The target was a TrfB-related DNA-binding protein from Massilia.

Target sequence: MTPAEFQACVPLVPQLSSERVSAARAVLVDDEKQVDVASRYGITRQAVNNSVKVMWETFQTYQAAKQIEADMTEAALPPGWRVATVAAPGELLDRLQTDVAAAAAAAGIEC

Starting antibody Fv, with heavy (H:) and light (L:) chains each numbered sequentially: VH: QVQLQETGGGLVQPGGSMKISCVTSGFESKDYPMSWVRQSPGKGLEWVAEIRNRFFDYTTYYAPSVKGRFTVSRDDSQNMVYLQMNNLRAEDTGIYYCAQVRLILQDMQYWGQGTTVTVSS VL: DIVLTQTPLTLPVSPGQRATISCRASQSLSSELFNLFNWYQQKPGQPPKLLVHAASVLASGVPARFSGSGSGTDFTLTIHPVEPEDFATYYCQQGLGNIFTFGGGTKLEIK

The predicted pose of the binder on its target:
């Protein structure tokens, strides 16, 4: 689990205290052992594991929902169309958006 | 780059024992449930066993046909999953696949190429 | 135990035709979030490949000529038009509870 993925799931687990969220981060992002994290936060290993499990299940649910949305979105496009997310210099992205808009207009698709 | 590779299959006599292995790479296999699925010409695909990840205390589940005879285990430090098969029967003959399970979707996204187990006199 | 009854066992079709494969579960497979029902394609000498998840969501890269439908106990895979590369064996699979089960398979054959 990346730091960004973890942070995106934090608002989805309002039932976890900030200390429990920090304990889950230490295990899921930093790959620390649960016993070491338990000692650091002064809580039981079971409490660390419960926090990790809640966050891990939330992340799996989030990933499943994202996958379903992505697959359904791709299936609704014309043949040969795909969705991609790219990071590039802004001028290149502006040119790409212009080319995509032209292709969409030619295919009768509203962007 | 996701790879699952099963090894350890071969010929074994009825009543014998065999241990097969699955090595994984290209994903964090320790974070996922892992399953064994077997296939024979007469029976098609049959789920055999699953082992959950460390957050679920490595809990194991078995198909009724193998419960009490088979034991699934894992070694996360080596990215390995094992299936110990005891008291083997002719109906256990088949190709054994390991697969990565997605817990929420309850599907099997990545599969190995399989290893053949033959139980015959 | 949940039993999946898959029909037909063998389905001869010509390329260009419609193929319809049915799978019936002995009890409902709907959860609060997803239908816990999947389809796999298997070609000779290869492992199974995930084709449809959540009953109706095509896996990435699966052509739009494939369609999954159904909920509860009755599920259908449709291929239209059938292409030469679609001749394979198709399996349904359920994931409700802690035990997975597969249907008996449907061999799609050239007529």
């Amino acid at each position: 689990m990346t730091p960004a993925e973890f942070q995106a799931c934090v608002p989805l687990v309002p039932q976890l205290s900030s200390e429990r969220v920090s304990a889950a981060r230490a295990v899921l992002v930093d790959d620390e052992k649960q016993v070491d994290v338990a000692s650091r936060y002064g809580i039981t290993r079971q409490a660390v594991n419960n926090s990790v499990k809640v966050m891990w299940e939330t992340f799996q649910t989030y990933q499943a929902a994202k996958q379903i949305e992505a697959d359904m979105t791709e299936a609704a496009l014309p043949p040969g169309w795909r969705v991609a997310t790219v990071a590039a210099p802004g001028e290149l992205l502006d040119r790409l958006q212009t080319d995509v808009a032209a292709a969409a207009a030619a295919a009768g698709i509203e962007c | 780059q996701v790879q699952l590779q099963e090894t350890g299959g071969g010929l074994v006599q009825p009543g014998g024992s065999m241990k097969i292995s699955c090595v994984t790479s290209g994903f964090e296999s320790k974070d996922y449930p892992m399953s064994w699925v077997r296939q024979s010409p007469g029976k098609g695909l049959e789920w055999v066993a699953e082992i959950r990840n460390r957050f679920f205390d490595y809990t194991t589940y078995y198909a009724p046909s193998v419960k009490g005879r088979f034991t699934v285990s894992r070694d996360d430090s080596q990215n390995m999953v094992y299936l110990q098969m005891n008291n083997l029967r002719a109906e256990d003959t088949g190709i054994y696949y390991c697969a990565q399970v997605r817990l929420i979707l309850q599907d099997m996204q990545y599969w190995g190429q399989g290893t053949t187990v033959t139980v015959s006199s | 135990d949940i039993v999946l009854t898959q029909t037909p066992l063998t389905l001869p079709v010509s390329p260009g035709q419609r193929a319809t494969i049915s799978c019936r579960a002995s009890q409902s497979l709907s959860s609060e979030l997803f239908n816990l029902f999947n389809w796999y394609q298997q070609k000779p000498g290869q492992p199974p490949k995930l084709l449809v998840h959540a009953a109706s969501v095509l896996a990435s890269g699966v052509p739009a000529r494939f369609s999954g439908s159904g909920s509860g106990t009755d599920f259908t895979l449709t291929i239209h038009p059938v292409e030469p590369e679609d001749f394979a064996t198709y399996y349904c699979q359920q994931g409700l509870g802690n035990i997975f089960t597969f249907g008996g398979g449907t061999k799609l054959e050239i007529k």

Every structure and outcome here came from computation, and none was measured.

## Candidate 1

We begin with H:K30F/H:R54Y/H:D57V/L:L58E, which ranked worse than the starting design, our first reference. In that reference, H:K30 in CDR-H1 formed a salt bridge with the target's D31 (target residues carry no prefix). In CDR-H2, H:R54 grazed D31 and H:D57 had no lasting contact, while L:L58 in CDR-L2 brushed D71. The candidate could not be placed reliably on the target. Losing positive charge near D31 may have hurt, but the four substitutions could not be judged separately.

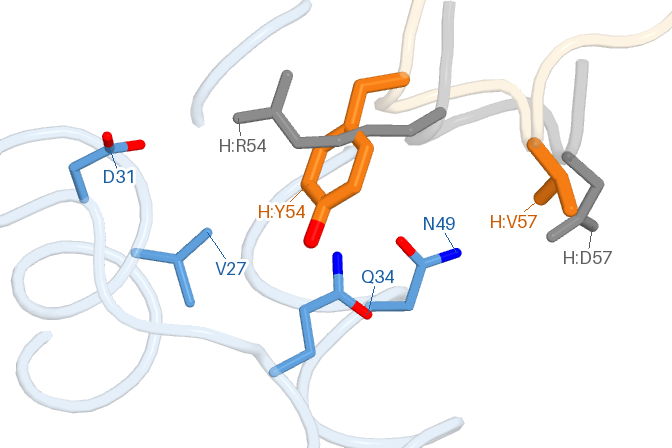
H:R54Y and H:D57V laid onto the reference pose near V27, D31, Q34 and N49, with old side chains gray, new ones orange and target residues blue. Only one of the repeated predictions is pictured each time, with dashes for its possible hydrogen bonds; the discussion ignores those that don't recur across predictions.

## Candidate 2

L:S60K ranked about the same as the reference. This CDR-L2 serine only skimmed D71 and E74, and so did the lysine. You might expect a positive charge to profit from two acidic neighbours, but no salt bridge appeared, and the serine stayed.

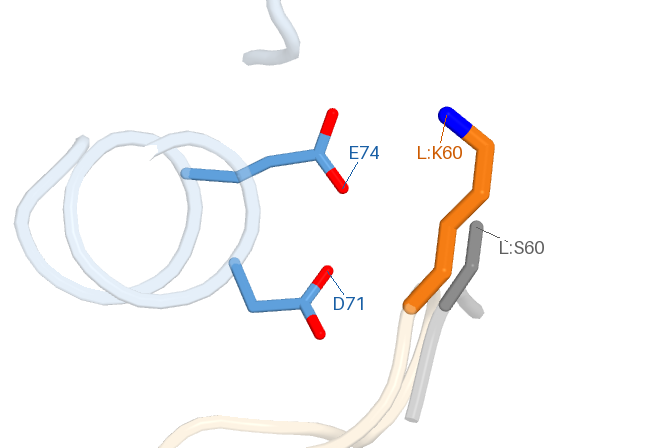
L:S60K beside the target's D71 and E74.

## Candidate 3

On its own, H:R54F ranked worse. The arginine had made only glancing contact with D31, yet with phenylalanine there was no dependable model of the complex. Both aromatic replacements at this position had now accompanied a drop, which suggested that a flexible, positive side chain suited this acidic spot better than a ring.

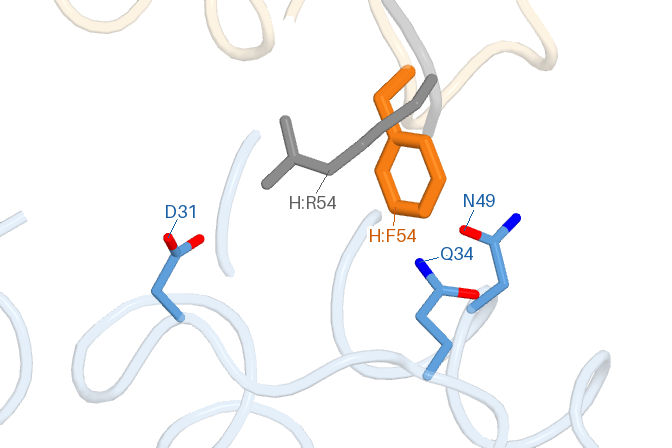
H:R54F laid onto the reference pose, with the target's D31, Q34 and N49.

## Candidate 4

Next came H:D57Y, and it too ranked worse. The aspartate had no persistent partner on the target, and the tyrosine left the binding pose uncertain, so the contacts offered no explanation. The starting design remained the reference.

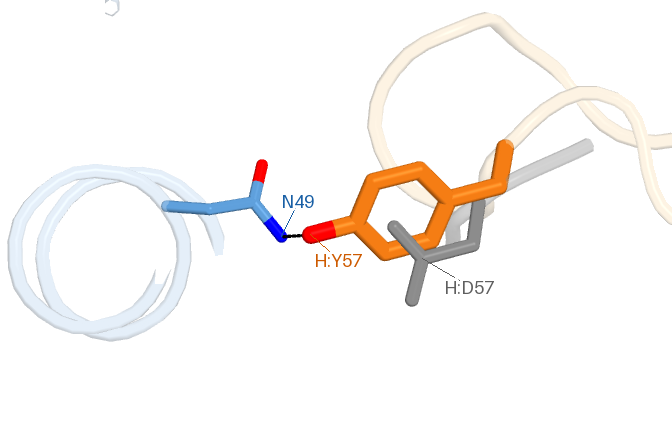
H:D57Y near the target's N49.

## Candidate 5

With H:D31S, the ranking was essentially unchanged. The CDR-H1 aspartate had made a backbone hydrogen bond to W56, whereas the serine rested against that tryptophan. Elsewhere, H:R54 gained a salt bridge with the target's D31, H:L105 reached I68 and L:G61 made a backbone hydrogen bond to E74, while H:F56 lost K53. The reshuffle brought no net benefit and was not kept.

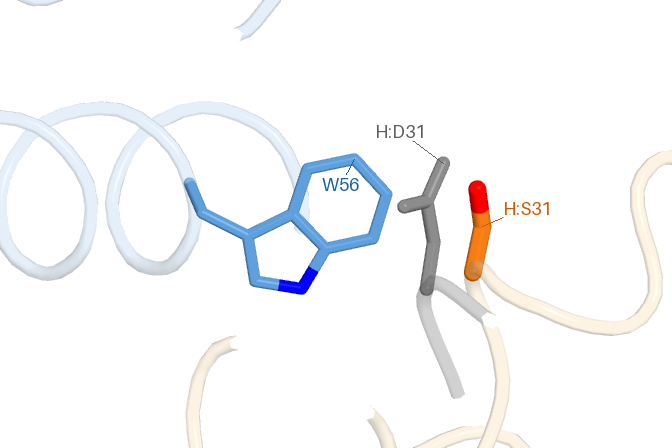
H:D31S next to the target's W56.

## Candidate 6

The combination H:D31Y/H:F55W/H:L105M/L:S60I ranked worse. Besides the hydrogen bond from H:D31 to W56 and the light touch of L:S60 on D71 and E74, it disturbed two hydrophobic contacts. H:F55 in CDR-H2 had nestled against L28, V52 and W56, and H:L105 in CDR-H3 against A64. No trustworthy pose emerged. Tryptophan may have been too large for the phenylalanine's site, though nothing isolated it.

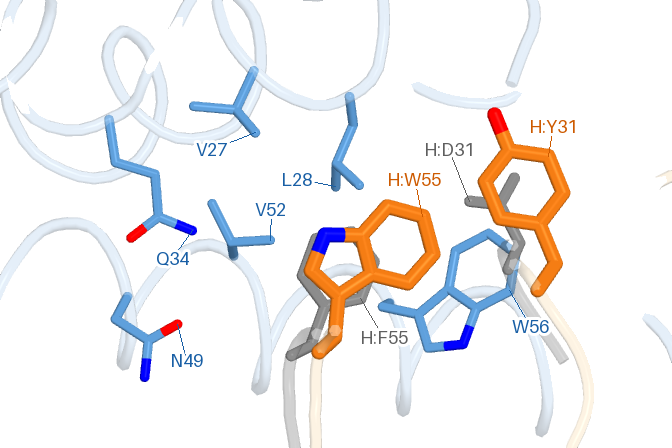
H:F55W and H:D31Y among the target's V27, L28, Q34, N49, V52 and W56.

## Candidate 7

H:Y32N ranked better and became the reference. This CDR-H1 tyrosine had just reached Q60, and the asparagine made no regular contact at all. The gain appeared elsewhere, as H:L105 now lay against I68. Perhaps removing a bulky ring let CDR-H3 settle closer to the target helix. That contact had also appeared in candidate 5 without a benefit, however, so it was at most part of the story.

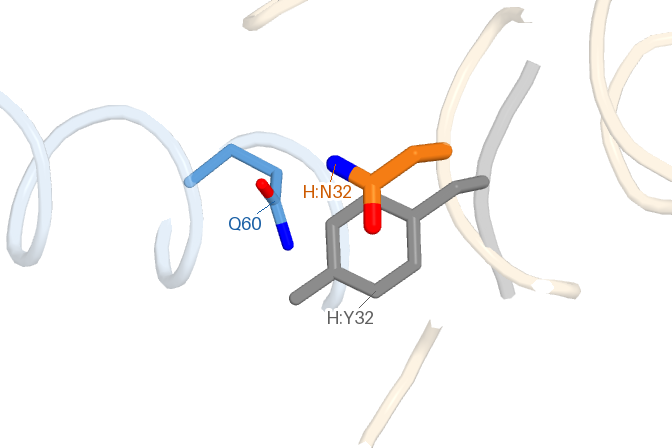
H:Y32N near the target's Q60.

## Candidate 8

Built on that reference, H:K30R/H:N53F/H:F55Y/L:F100L ranked better. H:K30 had by now drifted from D31, and the arginine only brushed it. In CDR-H2, H:F53 met W56 as the asparagine had, but offered an aromatic face to the tryptophan. H:Y55 kept L28, V52 and W56. Position L:100 in CDR-L3 stayed clear of the target with either residue.

Around them, H:R54 formed a salt bridge with D31, L:F34 gained A64 and L:H53 gained I68, while H:F56 and H:L103 let go of W56 and H:L105 of I68. A better fit around W56 was one plausible explanation, but the credit belonged to the set, and all four were carried forward.

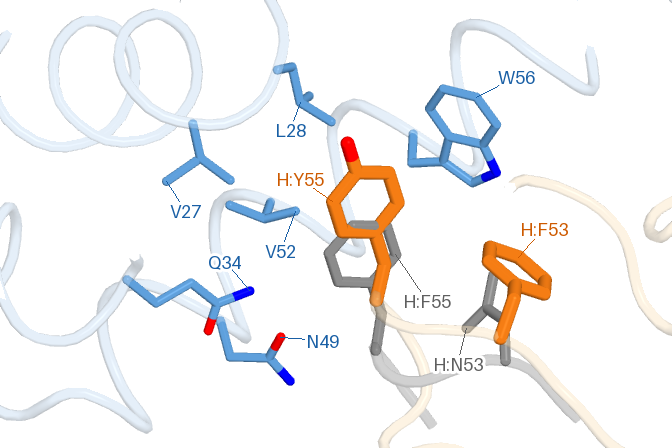
H:F55Y and H:N53F with the target's V27, L28, Q34, N49, V52 and W56.

## Candidate 9

H:D31E/H:D57R/H:I104V/L:L58W ranked far worse. In the reference, H:D31 leaned on W56, H:D57 now had a salt bridge with R45, H:I104 in CDR-H3 covered Q60, T61 and A64, and L:L58 grazed D71 and A75. The candidate found no convincing placement. Arginine at H:57 would put like charges together, and valine at H:104 would cover less of the helix. Either could have contributed, as could the other two substitutions.

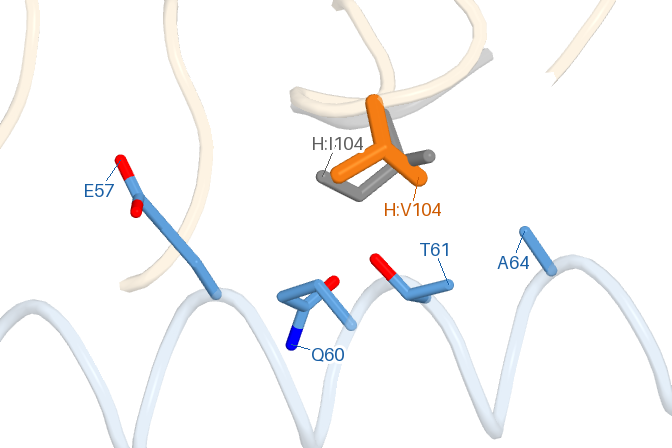
H:I104V facing the target's E57, Q60, T61 and A64.

## Candidate 10

Reversing a charge with H:R30E left the ranking about where it was. The arginine had been marginally in touch with D31, and the glutamate had no stable contact. Position H:30 therefore seemed to contribute little in this reference, despite its salt bridge in the starting design. The arginine stayed.

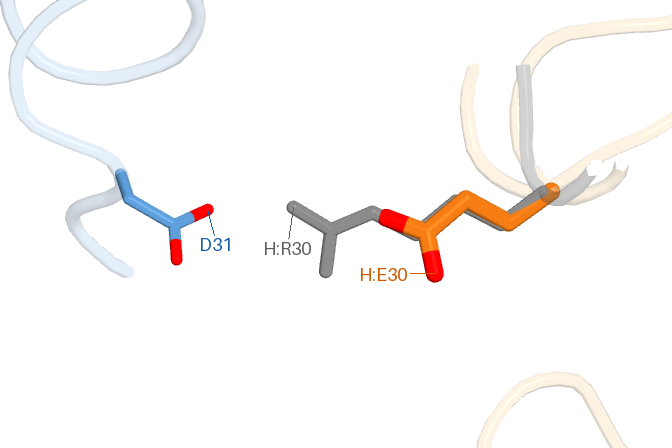
H:R30E near the target's D31.

## Candidate 11

The single substitution H:Y55H ranked worse. Histidine touched the same L28, V52 and W56 as tyrosine, so the identity of the partners did not explain the drop. The likely difference lay in the quality of the fit, since a smaller, more polar ring would bury that hydrophobic patch less well.

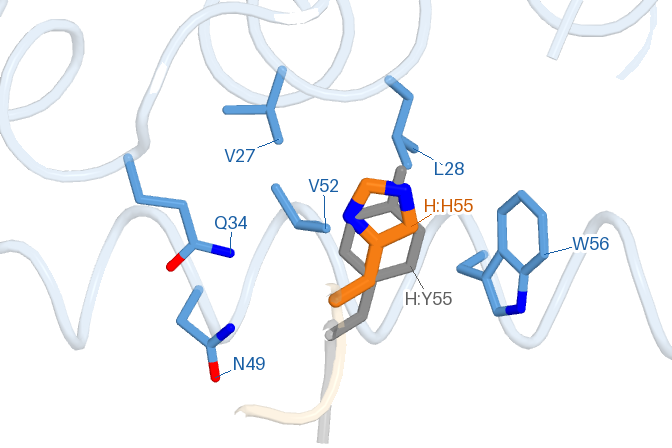
H:Y55H among the target's V27, L28, Q34, N49, V52 and W56.

## Candidate 12

L:L96Y, in CDR-L3, ranked better and was adopted as the reference. Neither the leucine nor the tyrosine kept any contact with the target. However, H:L105 regained I68, and L:F34 in CDR-L1 added A65. The effect was presumably indirect, with the tyrosine perhaps supporting the neighbouring loops that met the helix.

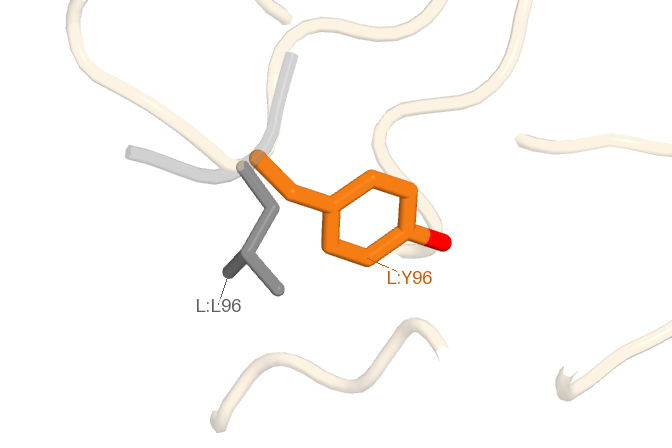
L:L96Y, with no target residue close enough to be drawn.

## Candidate 13

Against this reference, H:D31N/H:F53Y/H:Y55F/H:L105I ranked far worse. H:N31 and H:Y53 still met W56, H:F55 added V27 to the tyrosine's partners, and H:R30 gained a salt bridge with D31. But H:I105 held only A64, where leucine had also reached I68. At the same time, L:F34 lost A65 and L:H53 stopped resting against I68. The loosening around I68 may have outweighed the gains, although no single substitution could be blamed.

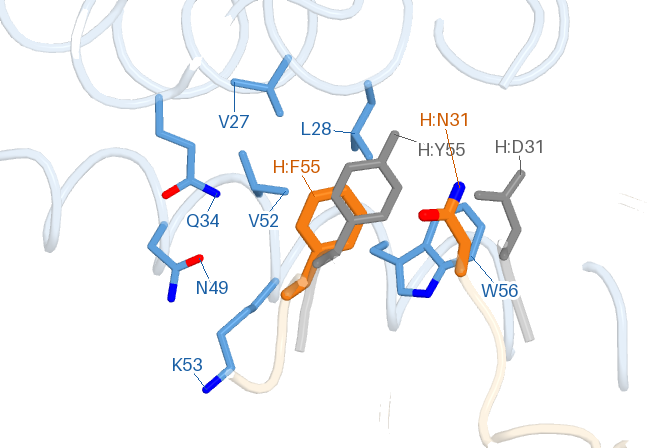
H:Y55F and H:D31N with the target's V27, L28, Q34, N49, V52, K53 and W56.

## Candidate 14

H:R102H made no real difference to the ranking. The CDR-H3 arginine had skimmed Q67, and the histidine sat against A64 instead. That alanine was already covered by H:I104, H:L105 and L:F34, so another neighbour may have had little to add. The reference stood.

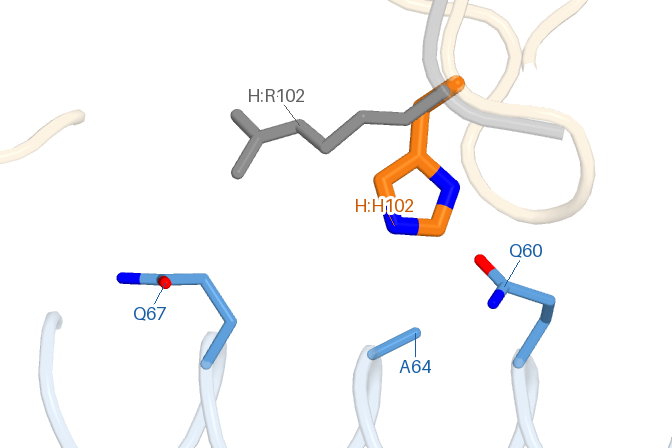
H:R102H near the target's Q60, A64 and Q67.

## Candidate 15

Tried alone, H:D31Y ranked level with the reference. Tyrosine lay against W56 just as aspartate had, and H:R54 picked up a hydrogen bond to the backbone of E32. The position evidently had room for a ring without rewarding it. This made the tyrosine a less likely cause of the drop in candidate 6, though the background had since changed.

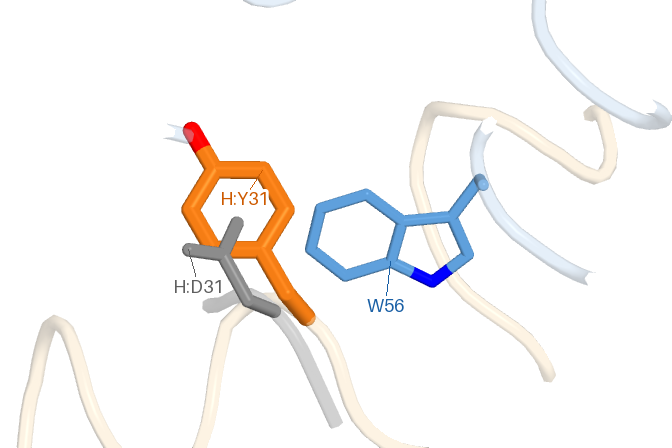
H:D31Y beside the target's W56.

## Candidate 16

H:D31N also ranked about the same and was not kept. Asparagine preserved the contact with W56, so the negative charge appeared dispensable. Because candidate 13 had been built on this same reference, its fall pointed toward the substitutions at H:53, H:55 and H:105, or toward their combination.

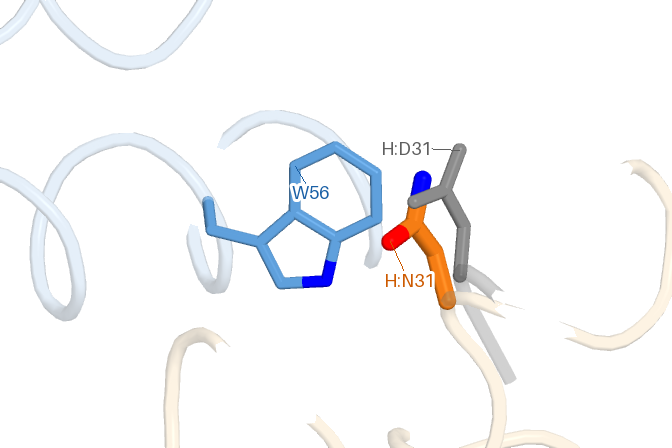
H:D31N against the target's W56.

## Candidate 17

L:V57T ranked far worse. The CDR-L2 valine had bridged I68 and M72, and the threonine kept only I68. L:H53 also lost its nonpolar contact with I68, while L:F34 picked up T61. The two side chains are nearly the same shape, but threonine has a hydroxyl in place of a methyl. Putting that polar group against a hydrophobic patch was the probable cost.

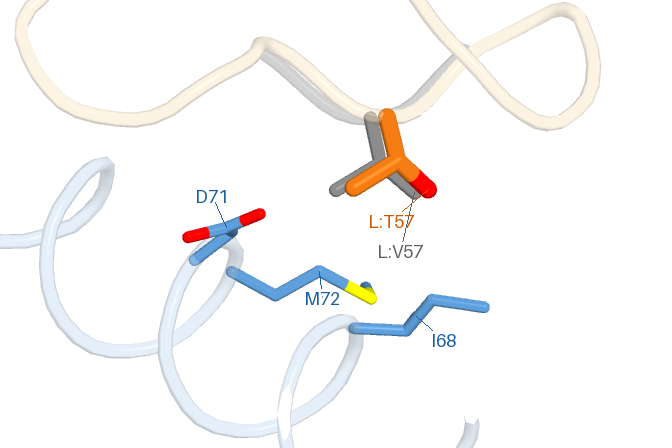
L:V57T with the target's I68, D71 and M72.

## The final design

The best design overall was candidate 12, which carried H:K30R/H:Y32N/H:N53F/H:F55Y/L:L96Y/L:F100L. It ranked far better than the starting design, and its predicted interface was moderately confident.

Final sequence: VH: QVQLQETGGGLVQPGGSMKISCVTSGFESRDNPMSWVRQSPGKGLEWVAEIRFRYFDYTTYYAPSVKGRFTVSRDDSQNMVYLQMNNLRAEDTGIYYCAQVRLILQDMQYWGQGTTVTVSS VL: DIVLTQTPLTLPVSPGQRATISCRASQSLSSELFNLFNWYQQKPGQPPKLLVHAASVLASGVPARFSGSGSGTDFTLTIHPVEPEDFATYYCQQGYGNILTFGGGTKLEIK

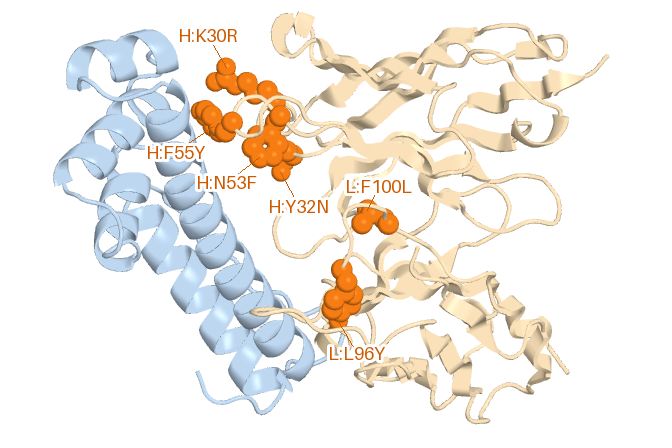
The whole final complex, with the target pale blue, the binder pale orange and the side chains that differ from the start as orange spheres.

## What the target wanted

The predictions favored a binder that covered two hydrophobic patches and the helical surface between them. At the first patch, formed by L28, V52 and W56, they favored aromatic residues in CDR-H2. H:Y55 spanned the patch and did better than histidine, H:F53 met W56, and H:F56 lay alongside on K53 and E57. In the middle, H:I104 covered Q60, T61 and A64. The second patch, running from A64 and A65 to I68 and M72, took nonpolar side chains from H:L105, L:F34 and L:V57, with the clearest evidence for the valine.

Polar contacts framed these patches. H:R54 paired with the target's D31, L:H53 hydrogen-bonded to D71, and L:S60 and the backbone of L:G61 bonded to E74. Positions H:30, H:31, H:102 and L:60 tolerated the single substitutions tried, without gain. Asparagine at H:32 and tyrosine at L:96 were each favored without steadily touching the target, so residues that may shape the loops deserved attention too.

Above all, the predictions argued against adding polarity at L:57. They also disfavored a small polar ring at H:55, an aromatic in place of H:R54 and tyrosine in place of H:D57.